Interface Variants of a Nanobody Designed Against Ribonuclease P Protein Component 2

The target is ribonuclease P protein component 2 from Methanosarcinales: MKILPPTLREKKRYLTVEIMKDGRINRDRFLRALQDSIKDLFGDVGLSETGLRLLHFDGTRAVVRCTPKMVWAVRAGIATITQIDGVKVSVRVIGIGGTVRSVMEKYVETGSENMSLQLLK

The starting nanobody, numbered sequentially along its chain, is: QLQLVESGGGLVQAGGSLRLSCTASGSADRMGWFRQGPGKEREFVASIYPKFGKIYYVDSVKGRFTISRDNAKNTLYLQMNSLKSEDTAVYYCAAVTYGDDSYTAHWGKGTRVTVSS

Folding the sequences together gives this model.
Amino acid sequence: MKILPPTLREKKRYLTVEIMKDGRINRDRFLRALQDSIKDLFGDVGLSETGLRLLHFDGTRAVVRCTPKMVWAVRAGIATITQIDGVKVSVRVIGIGGTVRSVMEKYVETGSENMSLQLLK
Amino acid sequence: QLQLVESGGGLVQAGGSLRLSCTASGSADRMGWFRQGPGKEREFVASIYPKFGKIYYVDSVKGRFTISRDNAKNTLYLQMNSLKSEDTAVYYCAAVTYGDDSYTAHWGKGTRVTVSS
């Protein structure tokens, strides 16, 4: 029996995160902080099981992808972030959706000003 | 899949102007310009969210550069005025397209701008 491609069998969730901060943080530092937070709470296996991927980061908004079952773990990881490289931050989930387009259009493009276009490495 | 072709680069005297164009082979959800000067990392210049018209500029170009878009022609423009030698760089058009499970970056090959004294 052939295994179906993941895109045919797997659903994803996309969390839009609001970042309030007193300084500048870059994409890689935000991603590391989130990964470290989830790892500290749930271990390397827990982090791996999230399927975490950072899709969008513009300094004030981020969009992360995870598996539906691990949304709670990613939310917990986000909630425990209070600083990134000495920069005080407040990080919260402002929306969740089932497609990249819906969360970008609903929570990013209509939100506060974007500071820069930061793309995937 | 999305093709981006820049044009309009060249040699210009300090204080002069240039208009860069970037033609996309299809629609994009976000577009912008980056540049890479000699011996420097690629840096953000300007971006636009076409749907809502939101625009951002890096501080060093505010008041001198204007980004704009012709949605019907899928063409992005960068009007560069009051050019300085520090603006010398290869300028790259960038775009992002969204899908159901994709957030895909697309880059042009760049157009060279040289500002001489």
């Amino acid at each position: 029996m052939k295994i179906l491609p993941p895109t045919l069998r797997e659903k994803k969730r996309y969390l839009t995160v609001e970042i309030m901060k007193d300084g500048r943080i870059n994409r890689d530092r935000f991603l590391r902080a989130l990964q470290d937070s989830i790892k500290d709470l749930f271990g390397d296996v827990g982090l791996s099981e999230t399927g975490l991927r950072l899709l969008h980061f513009d300094g004030t908004r981020a969009v992360v992808r995870c598996t539906p079952k691990m949304v709670w773990a990613v939310r917990a990881g986000i909630a425990t972030i209070t600083q990134i490289d000495g920069v005080k931050v407040s990080v919260r989930v402002i929306g969740i959706g089932g497609t990249v387009r819906s969360v970008m259009e609903k929570y990013v493009e209509t939100g506060s000003e974007n500071m820069s276009l930061q793309l995937l490495k | 899949q999305l093709q981006l072709v820049e044009s309009g680069g060249g040699l210009v005297q300090a204080g002069g102007s240039l208009r860069l164009s970037c033609t996309a082979s299809g629609s994009a959800d976000r577009m912008g310009w980056f540049r890479q000067g000699p011996g420097k990392e690629r840096e953000f210049v300007a971006s636009i969210y076409p749907k809502f018209g939101k625009i951002y500029y890096v501080d060093s170009v505010k008041g001198r550069f204007t980004i704009s878009r012709d949605n019907a022609k899928n063409t992005l423009y960068l009007q560069m005025n009051s050019l300085k030698s520090e603006d010398t760089a290869v300028y790259y058009c960038a775009a992002v397209t969204y899908g159901d499970d994709s957030y895909t970056a697309h880059w042009g090959k760049g157009t060279r701008v040289t500002v001489s004294s």

All structures and effects on binding described here are inferred by computation, and none has been measured.

The first mutant changes Asp101 to Thr and Tyr103 to Glu in the binder's CDR3 loop. Asp101 hydrogen-bonds to target Tyr14 and pairs with Arg65, while Tyr103 lies against target Leu55, His56, Val100 and Met104 and hydrogen-bonds to His56. The mutant greatly underperforms the starting baseline in silico. No reliable complex emerges; a lost salt bridge and a charge on a largely nonpolar patch could both contribute.

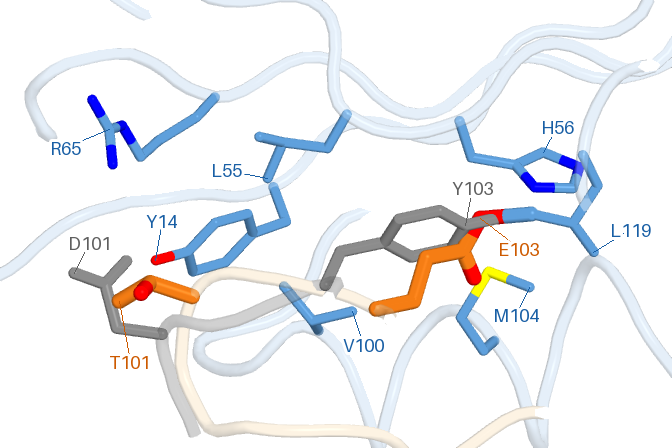
Asp101 to Thr and Tyr103 to Glu, with old side chains gray, new ones orange, and target residues including Tyr14, His56, Arg65 and Met104 blue. These views use one predicted model apiece and draw its polar contacts as dashes; some don't hold up in repeat predictions, and the text doesn't count them.

Val96 to Leu and Ser102 to Thr enlarge two CDR3 residues, the first resting on target Leu119 and the second grazing target Val100. Predicted binding is weaker. The binder's placement is uncertain, so crowding is only a possible explanation.

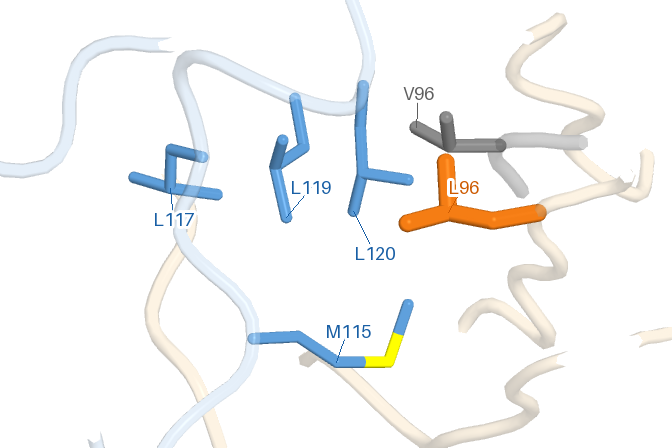
Val96 to Leu beside target Leu117 and Leu119.

In CDR1, Asp29 to Glu lengthens an acid that forms a salt bridge with target Arg101 and sits near target Glu105. This mutant underperforms in silico and yields no dependable pose. Since the charge is unchanged, side-chain reach may matter here.

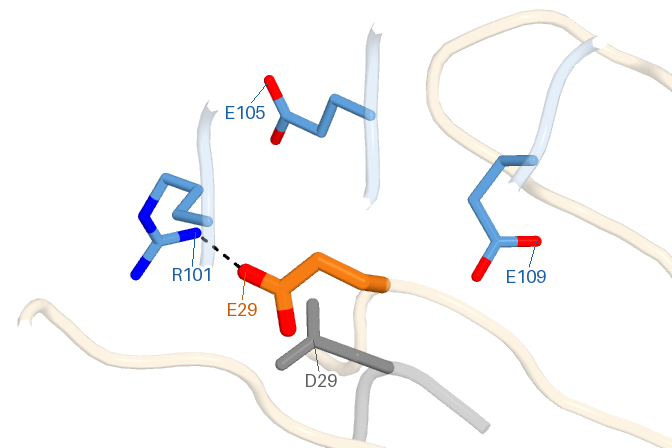
Asp29 to Glu with target Arg101, Glu105 and Glu109.

Tyr98 to His replaces a binder ring that covers target Val100, Arg101, Met104 and Glu109, with hydrogen bonds to Glu109 and, through its backbone, Arg101. Binding is predicted to be far weaker. The new contacts are unresolved, but the smaller, more polar histidine probably covers this helix less well.

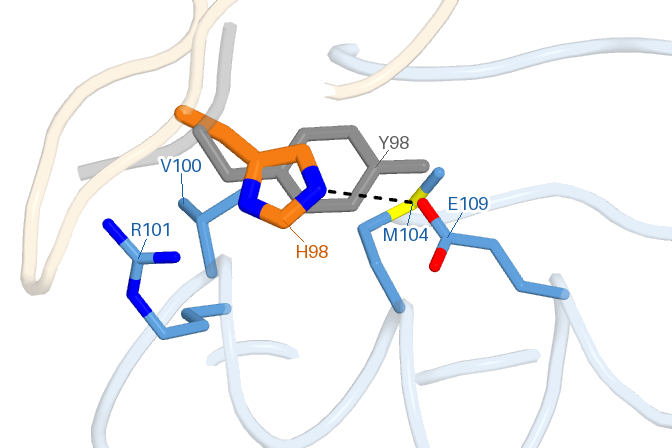
Tyr98 to His against target Val100, Arg101, Met104 and Glu109.

Tyr103 to Trp enlarges the binder ring seated among target Leu55, His56, Val100 and Met104. The result underperforms the baseline in silico. The model cannot place it reliably; the indole may fit poorly, and it lacks tyrosine's hydroxyl for bonding to His56.

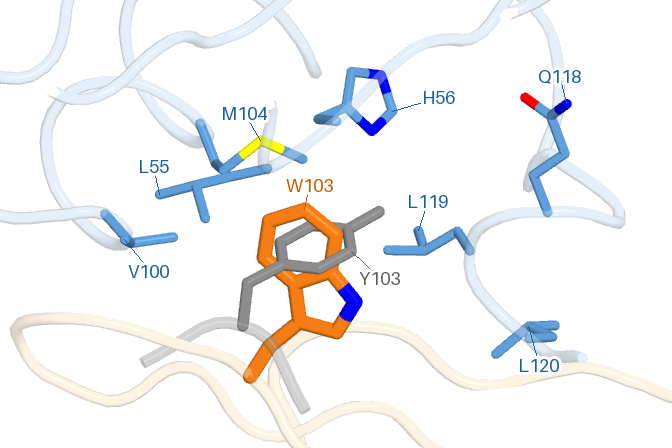
Tyr103 to Trp among target Leu55, His56, Val100 and Met104.

The next mutant combines Phe52 to Tyr, at a CDR2 position touching target Glu109 and Thr110, with Tyr98 to Phe, which removes the hydroxyl bonded to Glu109. It performs about the same in silico, and the baseline stays. In a shifted pose, Phe98 still covers target Val100, Arg101 and Met104, while Tyr52 only brushes Glu105. New salt bridges from binder Arg30 to target Glu105 and Glu109 may offset the losses.

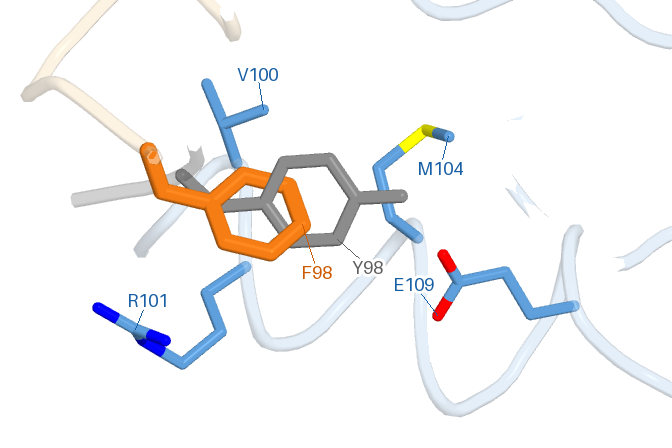
Tyr98 to Phe with target Val100, Arg101, Met104 and Glu109.

Arg30 to His comes together with Ser102 to Phe. Arg30, in CDR1, contacts target Leu117 and hydrogen-bonds to the Ser116 backbone, whereas Ser102 scarcely reaches target Val100. This mutant is predicted to bind more weakly. His30 keeps Leu117 and bonds to target Asn114, but Phe102 adds little contact. Packing lost elsewhere, including binder Phe44 on Leu117, may account for the decline.

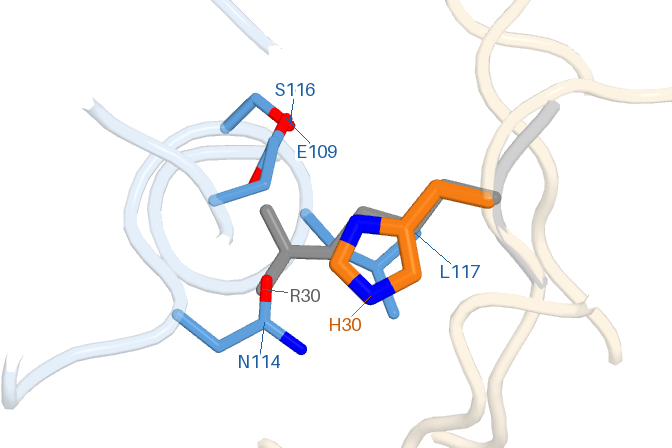
Arg30 to His near target Asn114, Ser116 and Leu117, with the old binder superposed on the new pose.

Arg30 to Gln and Tyr98 to Phe alter the binder's hydrogen-bond partners for target Ser116 and Glu109, respectively. In silico, the pair underperforms. Gln30 still engages target Ser116 and Leu117, but Phe98's packing narrows to target Arg101 and Met104. Neutral glutamine cannot form the salt bridges that may have compensated for Phe98 earlier.

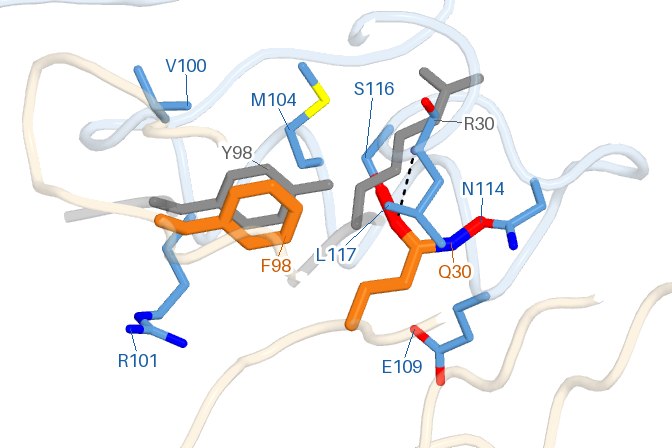
Arg30 to Gln and Tyr98 to Phe with target Arg101, Met104, Glu109, Ser116 and Leu117.

Tyr98 to Asn removes the ring from the target helix, and Gly99 to Ser adds a side chain where the binder's backbone bonds to that of target Arg101. Predicted binding weakens sharply, with no trustworthy pose. Loss of the ring would fit the histidine result, although the two edits are not separated.

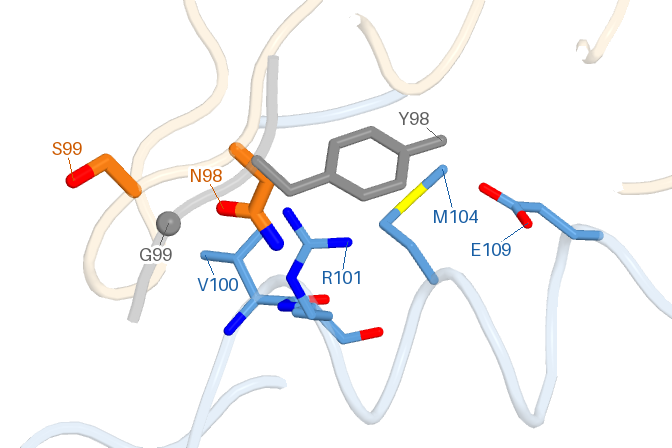
Tyr98 to Asn and Gly99 to Ser, superposed on the earlier pose, beside target Val100, Arg101 and Met104.

Phe52 to Arg replaces the ring lying on target Glu109 and Thr110, while Ala105 to Asp changes a CDR3 residue that grazes target Leu119. The mutant outperforms in silico and becomes the baseline. The pose shifts: Arg52 forms a salt bridge with Glu109, and Asp105 meets target Gln118. Charge complementarity plausibly outweighs some lost packing, though either edit could contribute.

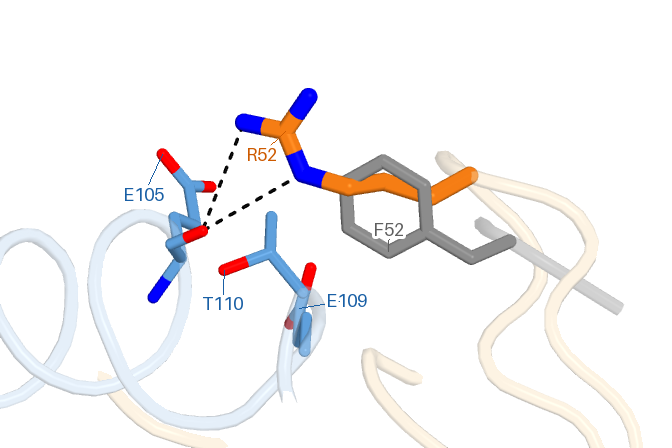
Phe52 to Arg near target Glu105, Glu109 and Thr110.

On this baseline, Lys51 to His is paired with Tyr56 to Asn. Lys51, in CDR2, forms a salt bridge with target Glu105, and Tyr56 now rests on target Ser112 and Glu113 and bonds to the Gly111 backbone. The mutant is predicted to bind far more weakly. Its pose is uncertain, but a mostly neutral histidine would probably forfeit the salt bridge.

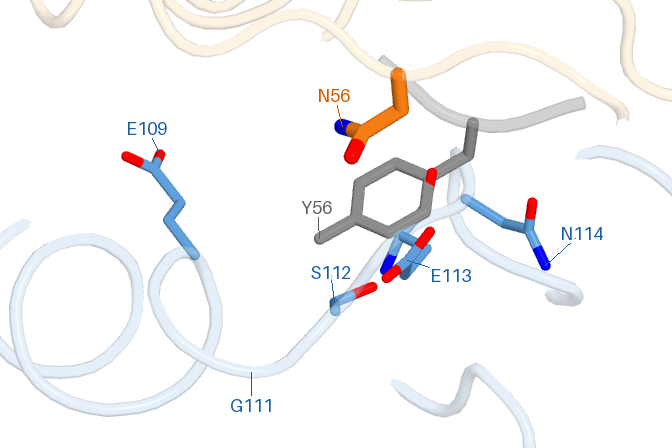
Tyr56 to Asn beside target Gly111, Ser112 and Glu113.

Tyr49 to Arg puts a positive charge where a CDR2 ring leans on target Glu109. It underperforms by a wide margin in silico, leaving no credible pose. Despite the nearby acid, this position may depend more on ring packing than on charge.

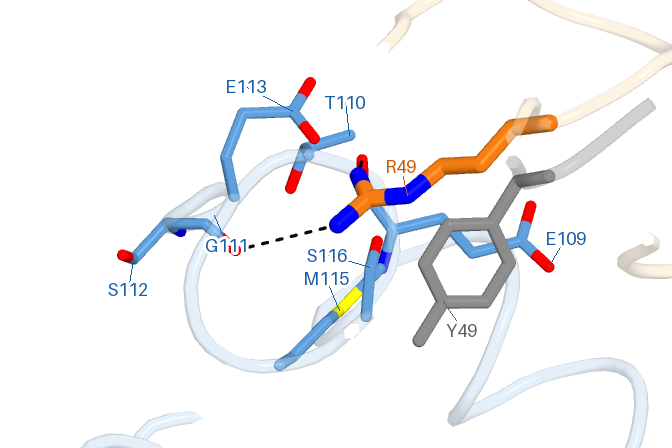
Tyr49 to Arg with target Glu109, Thr110 and neighboring loop residues.

Ser102 to Ile adds a branched, nonpolar side chain where the binder only skims target Val100. Much weaker binding is predicted. Ile102 makes marginal contact with target Arg53 and Val100, and binder Arg52 loses its salt bridge to Glu109, suggesting that the cost is indirect.

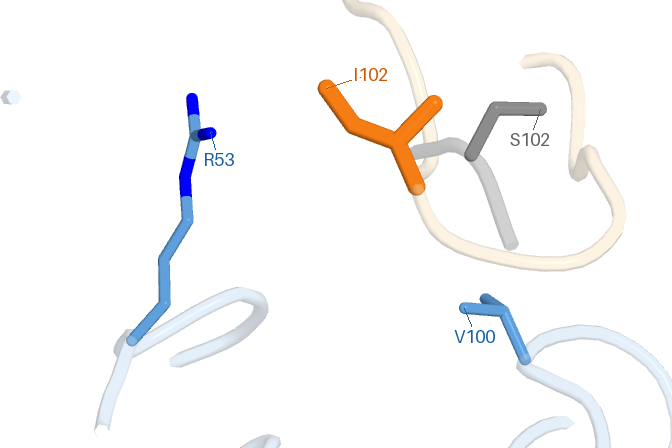
Ser102 to Ile near target Arg53 and Val100.

Tyr56 to Gly removes the binder side chain that contacts target Gly111, Ser112 and Glu113. This mutant is predicted to bind more tightly and is carried forward. Gly56 makes no lasting contact, but the pose shifts so that binder Arg30 and Phe44 regain target Leu117 and binder Lys54 bonds to the Ser112 backbone. Removing the ring may let the target loop settle more favorably.

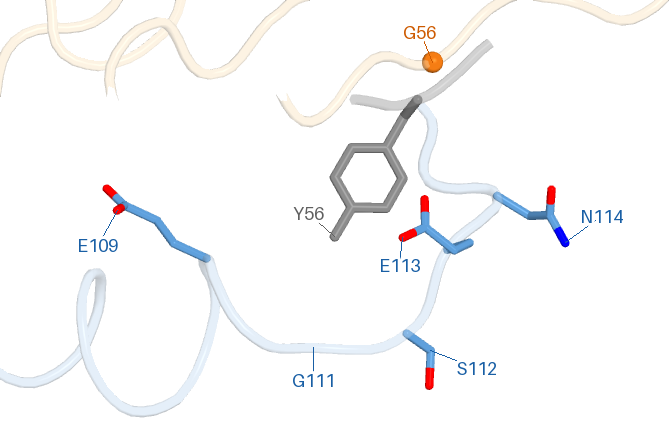
Tyr56 to Gly beside target Gly111, Ser112 and Glu113.

Arg30 to Tyr and Gly99 to Ser change one binder residue lying on target Leu117 and another bonded to the target Arg101 backbone. Together they outperform in silico, and both join the baseline. The same contacts persist, so they do not explain the gain. Ser99 is evidently tolerated here, which points toward Asn98 as the earlier liability.

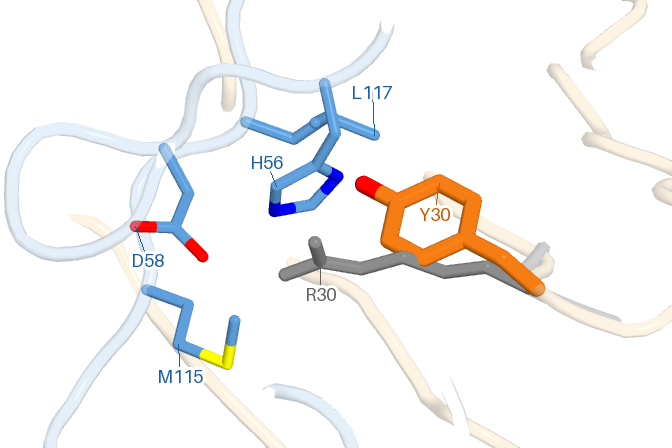
Arg30 to Tyr with target His56, Asp58, Met115 and Leu117.

Another mutant combines Tyr30 to Ile, Asp100 to Gln and Asp101 to Glu. Tyr30 touches target Leu117, Asp100 contacts target Thr99 and shares a backbone hydrogen bond with Val100, and Asp101 now only grazes target Tyr14, Arg65 and Val100. Predicted binding tightens, and all three edits are kept. Gln100 preserves its predecessor's contacts, while Ile30 and Glu101 touch the target only lightly. Binder Val96 regains target Leu119, which may help, but no single edit can be credited.

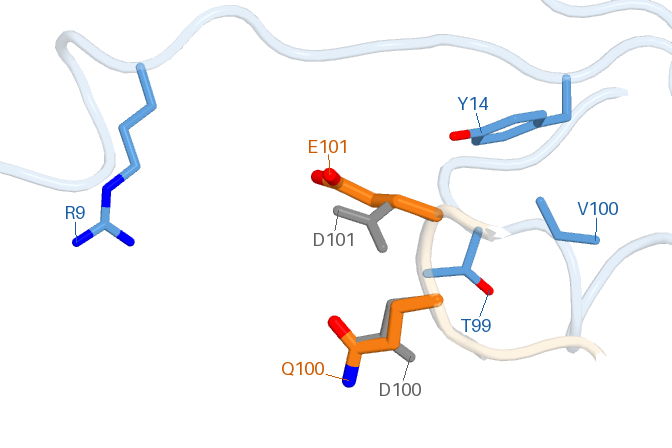
Asp100 to Gln and Asp101 to Glu near target Tyr14, Thr99 and Val100.

This mutant is the best of the series and greatly outperforms the starting nanobody in silico, with a confidently predicted interface. It carries Ile30, Arg52, Gly56, Ser99, Gln100, Glu101 and Asp105: QLQLVESGGGLVQAGGSLRLSCTASGSADIMGWFRQGPGKEREFVASIYPKRGKIGYVDSVKGRFTISRDNAKNTLYLQMNSLKSEDTAVYYCAAVTYSQESYTDHWGKGTRVTVSS

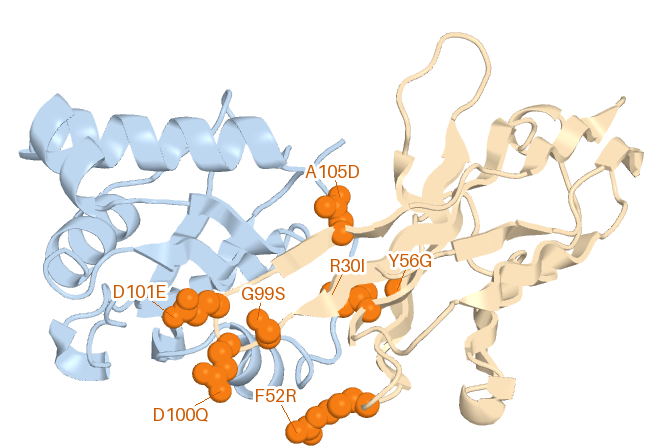
The final complex, with the target pale blue, the binder pale orange, and side chains that differ from the start as orange spheres.

The predictions favor a binder anchored by two CDR3 rings on the target helix around Val100 and Met104. Tyrosine is preferred at binder position 103, where it also bonds to target His56. Position 98 likewise favors tyrosine, with phenylalanine matching it in only one combination. Between these rings, binder residues 99 and 100 supply backbone hydrogen bonds and accept some side-chain variation. A second nonpolar patch, target Leu117 and Leu119, is covered by binder Phe34, Phe44, Val96 and Trp107.

Around these anchors, the models favor complementary charges, with binder Asp29 against target Arg101 and binder Lys51 against target Glu105. Target Glu109 is met by binder Tyr49, Arg52 and Lys54, although Arg52 packs against it without a salt bridge in the final model. Glycine is preferred to tyrosine at binder position 56, and position 30 need not stay charged. The predictions argue against small polar residues at binder position 98, an acid or a larger ring at 103, a longer acid at 29, arginine at 49 and added bulk at 102.